Mutating a minibinder against Paracoccus heat shock protein HslJ

Target, HslJ (possibly a single domain of it): MRLRLSLAALPLVLLAACGAPGGGSQFLAPGASYTVTQIDGRPAPEGVTLEVTETGRIAGQAPCNRYFATLAPTATGIEISAPGVTRMACLDRERTAAETAFLAALEGPRTVLPGTAPGQLALREGNRTRLLLVRAQ

Starting binder: MKRFIEILRKNGIDVYFSDKKMEERSGYFTESDVLDIVREIKKRREEAYSFEVENSKGVIFEAFVMLKDGKPGIYGIFKIRRRRRR

Modelled complex:
Amino acid sequence: MRLRLSLAALPLVLLAACGAPGGGSQFLAPGASYTVTQIDGRPAPEGVTLEVTETGRIAGQAPCNRYFATLAPTATGIEISAPGVTRMACLDRERTAAETAFLAALEGPRTVLPGTAPGQLALREGNRTRLLLVRAQ
Amino acid sequence: MKRFIEILRKNGIDVYFSDKKMEERSGYFTESDVLDIVREIKKRREEAYSFEVENSKGVIFEAFVMLKDGKPGIYGIFKIRRRRRR
Repeated sequence: MRLRLSLAALPLVLLAACGAPGGGSQFLAPGASYTVTQIDGRPAPEGVTLEVTETGRIAGQAPCNRYFATLAPTATGIEISAPGVTRMACLDRERTAAETAFLAALEGPRTVLPGTAPGQLALREGNRTRLLLVRAQ
Repeated sequence: MKRFIEILRKNGIDVYFSDKKMEERSGYFTESDVLDIVREIKKRREEAYSFEVENSKGVIFEAFVMLKDGKPGIYGIFKIRRRRRR
């Protein structure tokens, strides 16, 4: 109807890199950095992060420990696997429980959808949002 | 791959995870950088930990180390962004 419709087509053409077949895996390209704000619908402890450090790798701060994992695109989103986690003492029972929940919510196949807020990203299993992320500045 | 892994092994440090990217990353460290990694690992007694290492060119990496049968080994080393807050 108006020139605004042609602009929507233009971004698709101009961004040839948007050919990712993995259903949102482009939001987790190397250099992407996120704060984890929710774990299975509950607020995450402050300081929980997820960074795509290079192709196929993530790392970050879990509620207590540092972690890394393998990140692979899939037809429906991503799969996070083979986590490595430090084993430092955790001084807080709630952070220990949150860490267990975080690592369980992290590992596995996930669909990747933008959230309602700018920079927000949901990692989902079916209809469940396992992790809610916000792009770090 | 060559000098990075050789220096680690000569200092009693295993490398548990090897891939093409590990070989590429070994090229980012001078021998002095690797000896600094060795010194940090020799100070530590935790069962599994990580630490940041800055190479001579200012690139920051995170090394992940665990003990296996009392012997330290690197099971991850990844380029990371410099953390600015805190």

All structures here were predicted, and every effect on binding was judged from those models rather than measured.

Round 1. The mutation p.Ala48Glu replaced an alanine in the binder's first strand that rested against target Thr86 and Arg87 and shared a backbone hydrogen bond with the latter. The predicted consequence for complex formation was a large loss. The variant could not be placed reliably on the target, possibly because glutamate was too bulky for a spot where the backbones met.

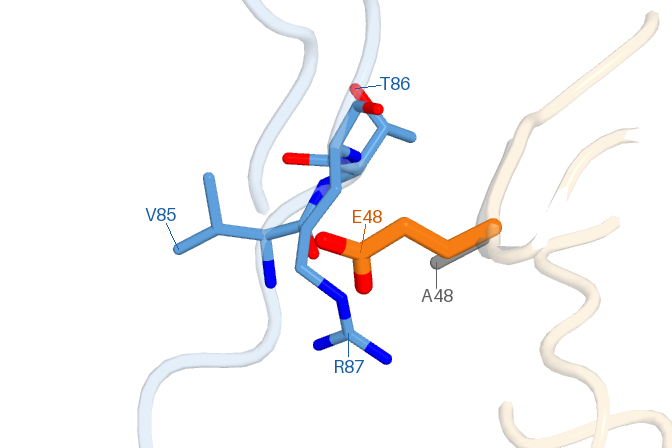
p.Ala48Glu overlaid on the starting pose, with the old side chain gray, the new one orange, and target Val85, Thr86 and Arg87 blue. Each close-up shows one of several predicted models, with close polar atoms joined by dashes; the description keeps to bonds found in a majority of the models.

Round 2. In a binder loop, p.Arg83Glu reversed a positive charge that sat near the likewise positive target Arg66. Computed binding was essentially unaltered. Glu83 made no lasting contact, while binder Glu47 gained a salt bridge to target Arg87. The apparent repulsion had probably cost little, and the starting design remained the current lead.

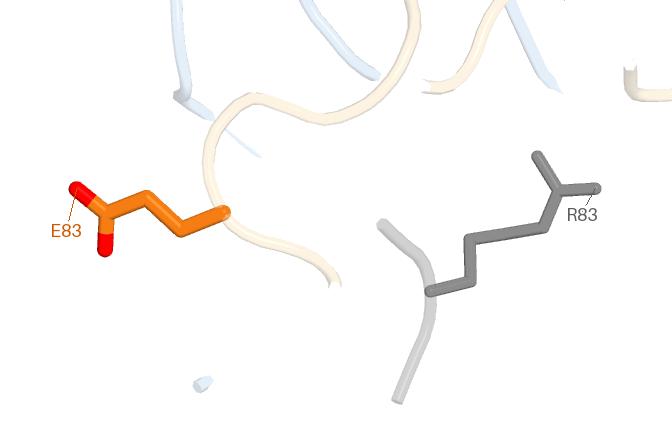
p.Arg83Glu, with the old binder overlaid on the new pose and no target residue near enough to draw.

Round 3. The mutation p.Phe64Trp enlarged a ring in the binder's second strand that lay against target Arg66, Tyr67, Phe68 and Thr86. The variant was predicted to bind far worse. No trustworthy complex emerged, which suggested that this patch could not accommodate the larger indole.

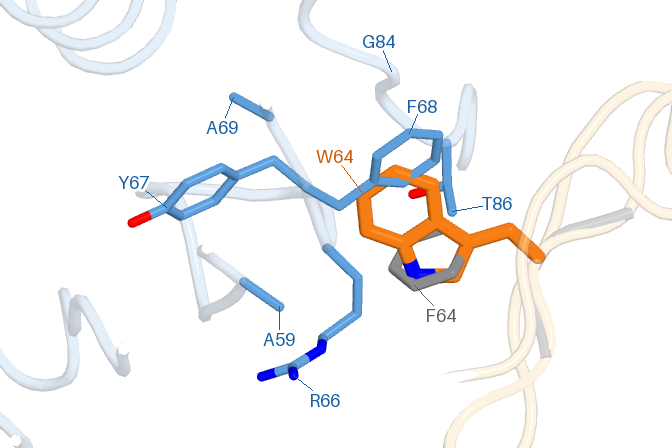
p.Phe64Trp overlaid on the starting pose, near target Arg66, Tyr67, Phe68 and Thr86.

Round 4. With p.Tyr49Val, the binder exchanged a first-strand tyrosine that only grazed target Thr86 and Met88. Its predicted affinity held about steady. Val49 settled against target Met88 and binder Glu47 formed a salt bridge with target Arg87, but binder Arg81 lost its backbone hydrogen bond to target Glu51. These changes may have cancelled out, and the mutation was not kept.

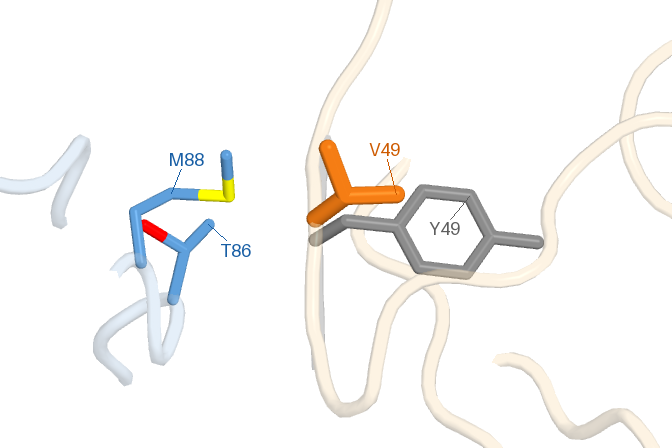
p.Tyr49Val beside target Thr86 and Met88.

Round 5. Next along the strand, p.Ser50Thr added a methyl group to a serine in light contact with target Arg66 and Thr86. The modelled effect on binding was a heavy loss. There was no dependable pose to inspect, so crowding by the branched side chain was only a possible explanation.

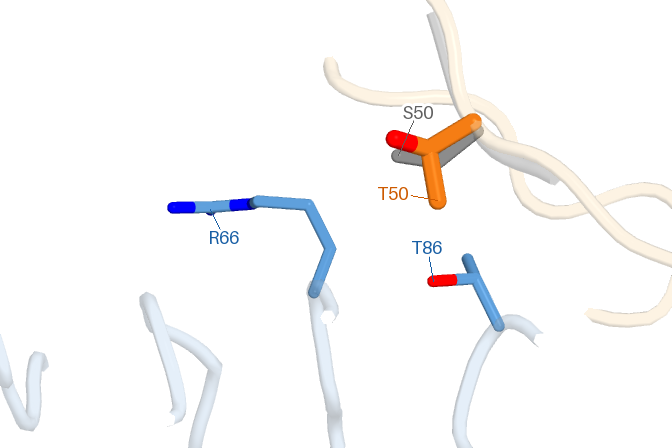
p.Ser50Thr overlaid on the starting pose, near target Arg66 and Thr86.

Round 6. The pair p.Ala48Gly/p.Ile80Thr changed the alanine lying on target Thr86 and Arg87 and a third-strand isoleucine lying on target Thr53. Computed binding was weaker, and the binder's placement became uncertain. Glycine can loosen a strand and threonine offers less nonpolar surface than isoleucine, so either mutation could have contributed.

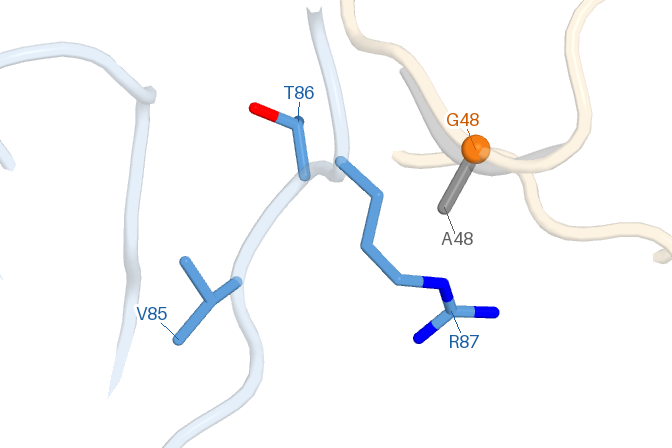
p.Ala48Gly overlaid on the starting pose, near target Val85, Thr86 and Arg87.

Round 7. In the binder's third strand, p.Phe78Ser removed a ring that leaned on target Arg57 and Phe68. This variant was expected to bind much worse. It found no convincing position on the target, presumably because a small polar side chain could not cover the surface that the ring had buried.

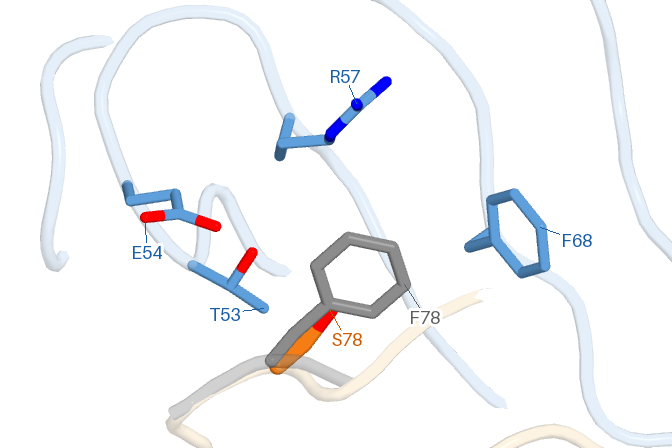
p.Phe78Ser overlaid on the starting pose, near target Thr53, Glu54, Arg57 and Phe68.

Round 8. Through p.Phe78Glu, the same ring on target Arg57 and Phe68 gave way to an acid. Predicted affinity fell steeply, again without a reliable pose. Glutamate could in principle have paired with the arginine, but both substitutions here pointed to a need for a large nonpolar surface.

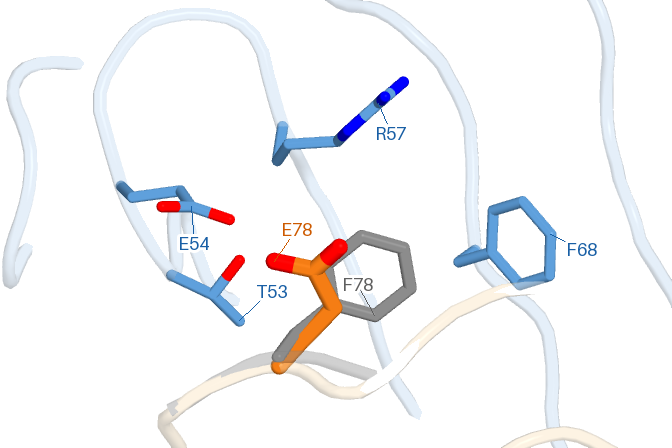
p.Phe78Glu overlaid on the starting pose, near target Thr53, Glu54, Arg57 and Phe68.

Round 9. The mutation p.Phe64Tyr added a hydroxyl to the ring seated on target Arg66, Tyr67, Phe68 and Thr86. The predicted result was a large loss of binding, with no well-defined complex. Taken with the tryptophan result, this suggested a snug site intolerant of extra bulk or polarity.

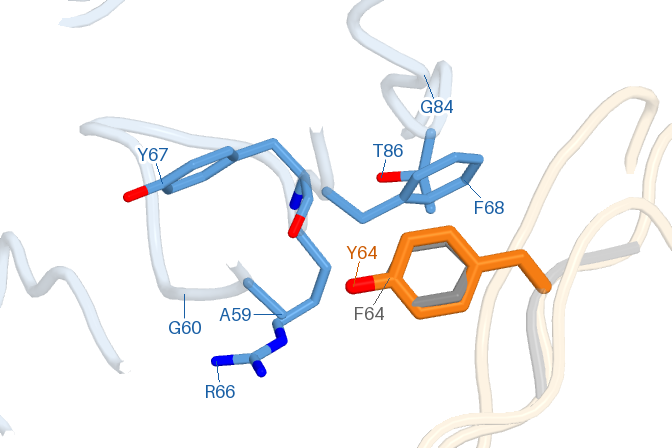
p.Phe64Tyr overlaid on the starting pose, near target Arg66, Tyr67, Phe68 and Thr86.

Round 10. In the binder's second strand, p.Met66Glu replaced a methionine that had no consistent contact with the target. Computed binding was much tighter. Glu66 formed a salt bridge with target Arg87, as did binder Glu47. The Glu47 bridge had appeared in rounds 2 and 4 without a net benefit, so the Glu66 pairing was the likelier cause. This variant became the current lead.

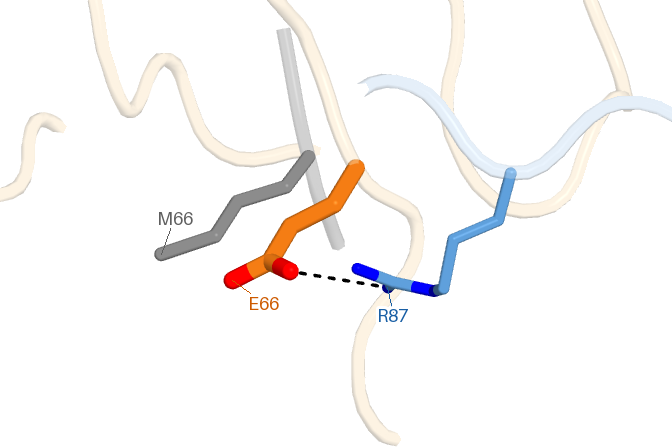
p.Met66Glu beside target Arg87.

Round 11. In the binder's second helix, p.Lys21Glu reversed the charge of a lysine that, in the current lead, just brushed target Glu54 and Thr55. The variant was predicted to bind about as well. Glu21 only skimmed target Arg57, so the position seemed too peripheral for its charge to matter. The lysine stayed.

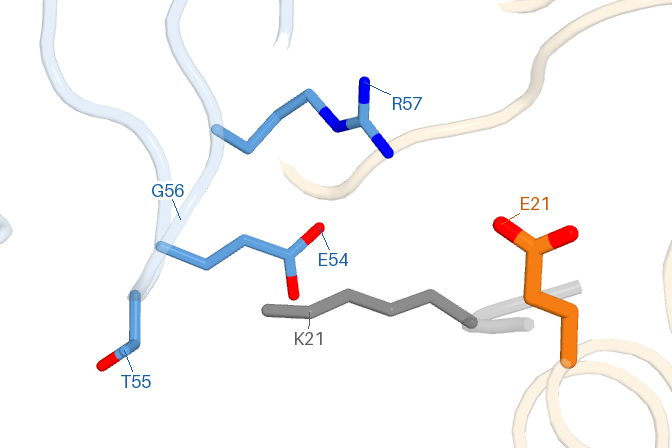
p.Lys21Glu beside target Glu54, Thr55, Gly56 and Arg57.

Round 12. The binder was next modified by p.Phe64Ile/p.Tyr75Ser. Phe64 lay on target Arg66, Tyr67, Phe68 and Thr86, while third-strand Tyr75 touched target Phe68 and Gly84 and hydrogen bonded to the backbone of target Val85. Modelled affinity dropped sharply. The binder adopted a different pose, with Ile64 on target Arg66 and Phe68, and Ser75 against target Phe68 and hydrogen bonded to target Arg57. The smaller side chains probably could not sustain the original fit, though their separate effects were unresolved.

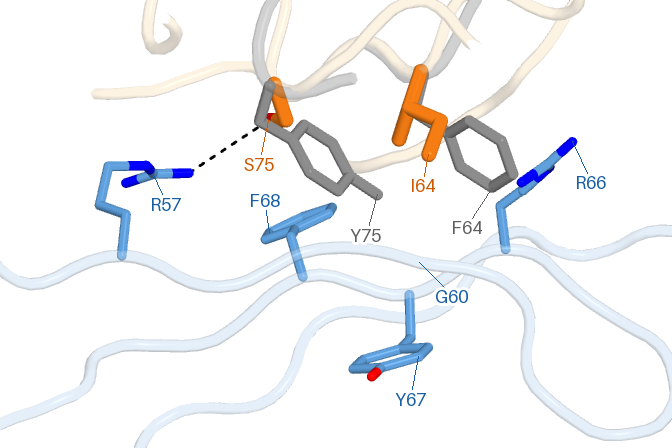
p.Phe64Ile/p.Tyr75Ser, with the old binder overlaid on the new pose, near target Arg57, Arg66, Tyr67 and Phe68.

Round 13. The mutation p.Ile80Leu moved the branch point of the side chain resting on target Thr53. The predicted consequence was a gain in binding. Leu80 made glancing contacts with target Glu51, Thr53, Ala59 and Arg66. Binder Arg81 stopped leaning on target Glu51, and binder Arg83 was no longer near target Arg66. The contacts did not clearly explain the gain, since removing that repulsion had not helped in round 2. Leu80 joined Glu66 in the current lead.

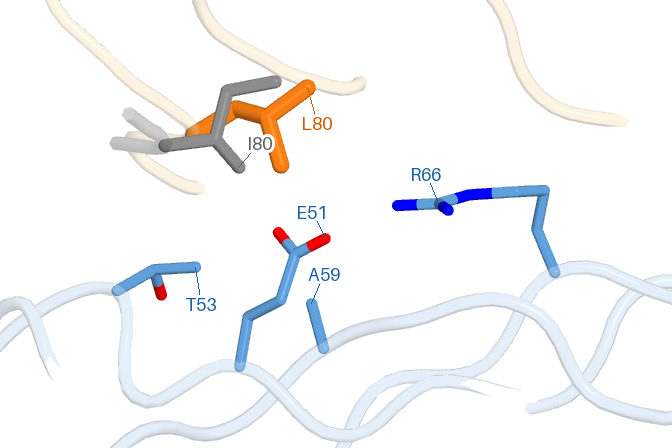
p.Ile80Leu beside target Glu51, Thr53, Ala59 and Arg66.

Round 14. In the third strand, p.Ile77Phe replaced an isoleucine with no persistent target contact. Computed binding was far weaker. Phe77 scarcely reached target Glu54, while binder Tyr75 lost its hydrogen bond to target Val85 and binder Lys79 lost its backbone hydrogen bond to target Thr53. In this sequence context, the ring may have nudged the strand out of position.

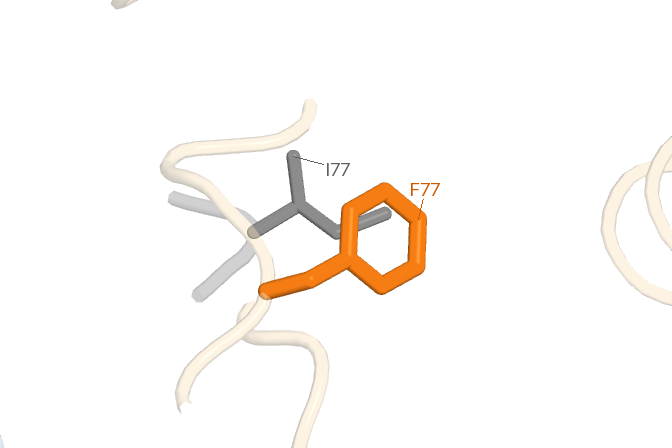
p.Ile77Phe, with no target residue near enough to draw.

Round 15. The pair p.Lys21Glu/p.Glu62Tyr changed the helix lysine, by now without a stable target contact, and a second-strand glutamate that formed a salt bridge with target Arg66. The variant was predicted to bind far worse and could not be positioned with confidence. Losing the bridge was the likelier cause, because p.Lys21Glu alone had been neutral, although in an earlier lead.

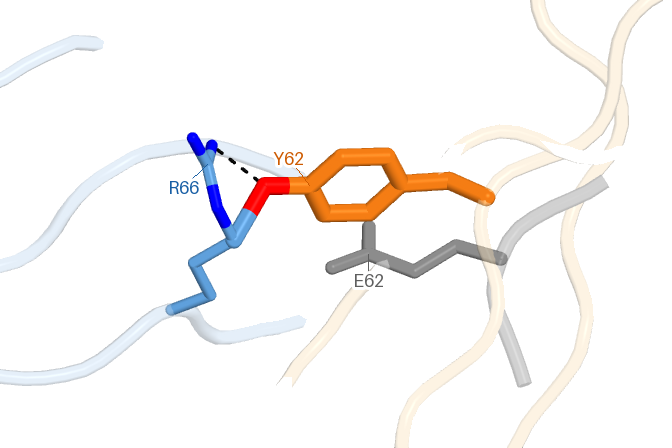
p.Glu62Tyr beside target Arg66.

Round 16. Through p.Arg25Lys/p.Ile77Phe, the binder exchanged a second-helix arginine that formed a salt bridge with target Glu54, along with the noncontacting strand isoleucine. Predicted affinity rose, and both mutations were kept. Neither new residue touched the target consistently, so the contacts offered no explanation. Only Lys25 distinguished this variant from that of round 14, suggesting that it helped the binder accommodate Phe77, but it was never tried alone.

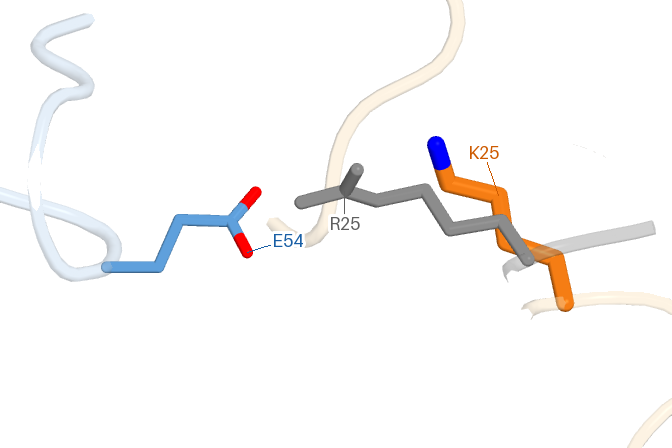
p.Arg25Lys beside target Glu54.

The best design overall came from round 16 and carried p.Arg25Lys/p.Met66Glu/p.Ile77Phe/p.Ile80Leu. It was predicted to bind far better than the start, with a confidently modelled interface.

Final binder: MKRFIEILRKNGIDVYFSDKKMEEKSGYFTESDVLDIVREIKKRREEAYSFEVENSKGVIFEAFVELKDGKPGIYGFFKLRRRRRR

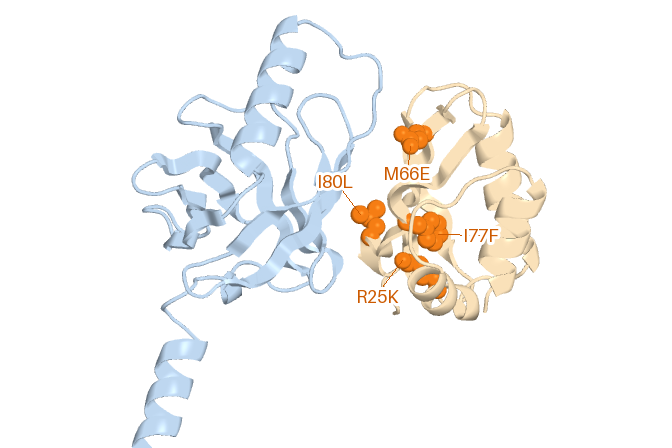
The whole final complex, with the target pale blue, the binder pale orange and the side chains that differ from the start as orange spheres.

Against HslJ, the predictions favored a binder sheet that gathered aromatic side chains around target Phe68. Binder Phe64 also covered target Arg66, Tyr67 and Thr86, binder Phe78 lay against target Arg57, and binder Tyr75 hydrogen bonded to the backbone of target Val85. Around this center they favored acids facing the target's arginines, with binder Glu62 at Arg66, and binder Glu47 and Glu66 at Arg87. Binder Glu46 rested on target Met88, and backbone hydrogen bonds linked binder Ala48 and Lys79 to target Arg87 and Thr53, respectively.

The models also preferred keeping the small Ala48 and Ser50 in the binder and placing leucine at position 80. They disfavored enlarging Phe64 even by a hydroxyl, making position 78 polar, and adding bulk at 48 or 50. Replacing Glu62 or Tyr75 looked risky too, although each was changed only as part of a pair. Phe77 was favored alongside Lys25 but not Arg25, so positions with little direct target contact were best judged in combination.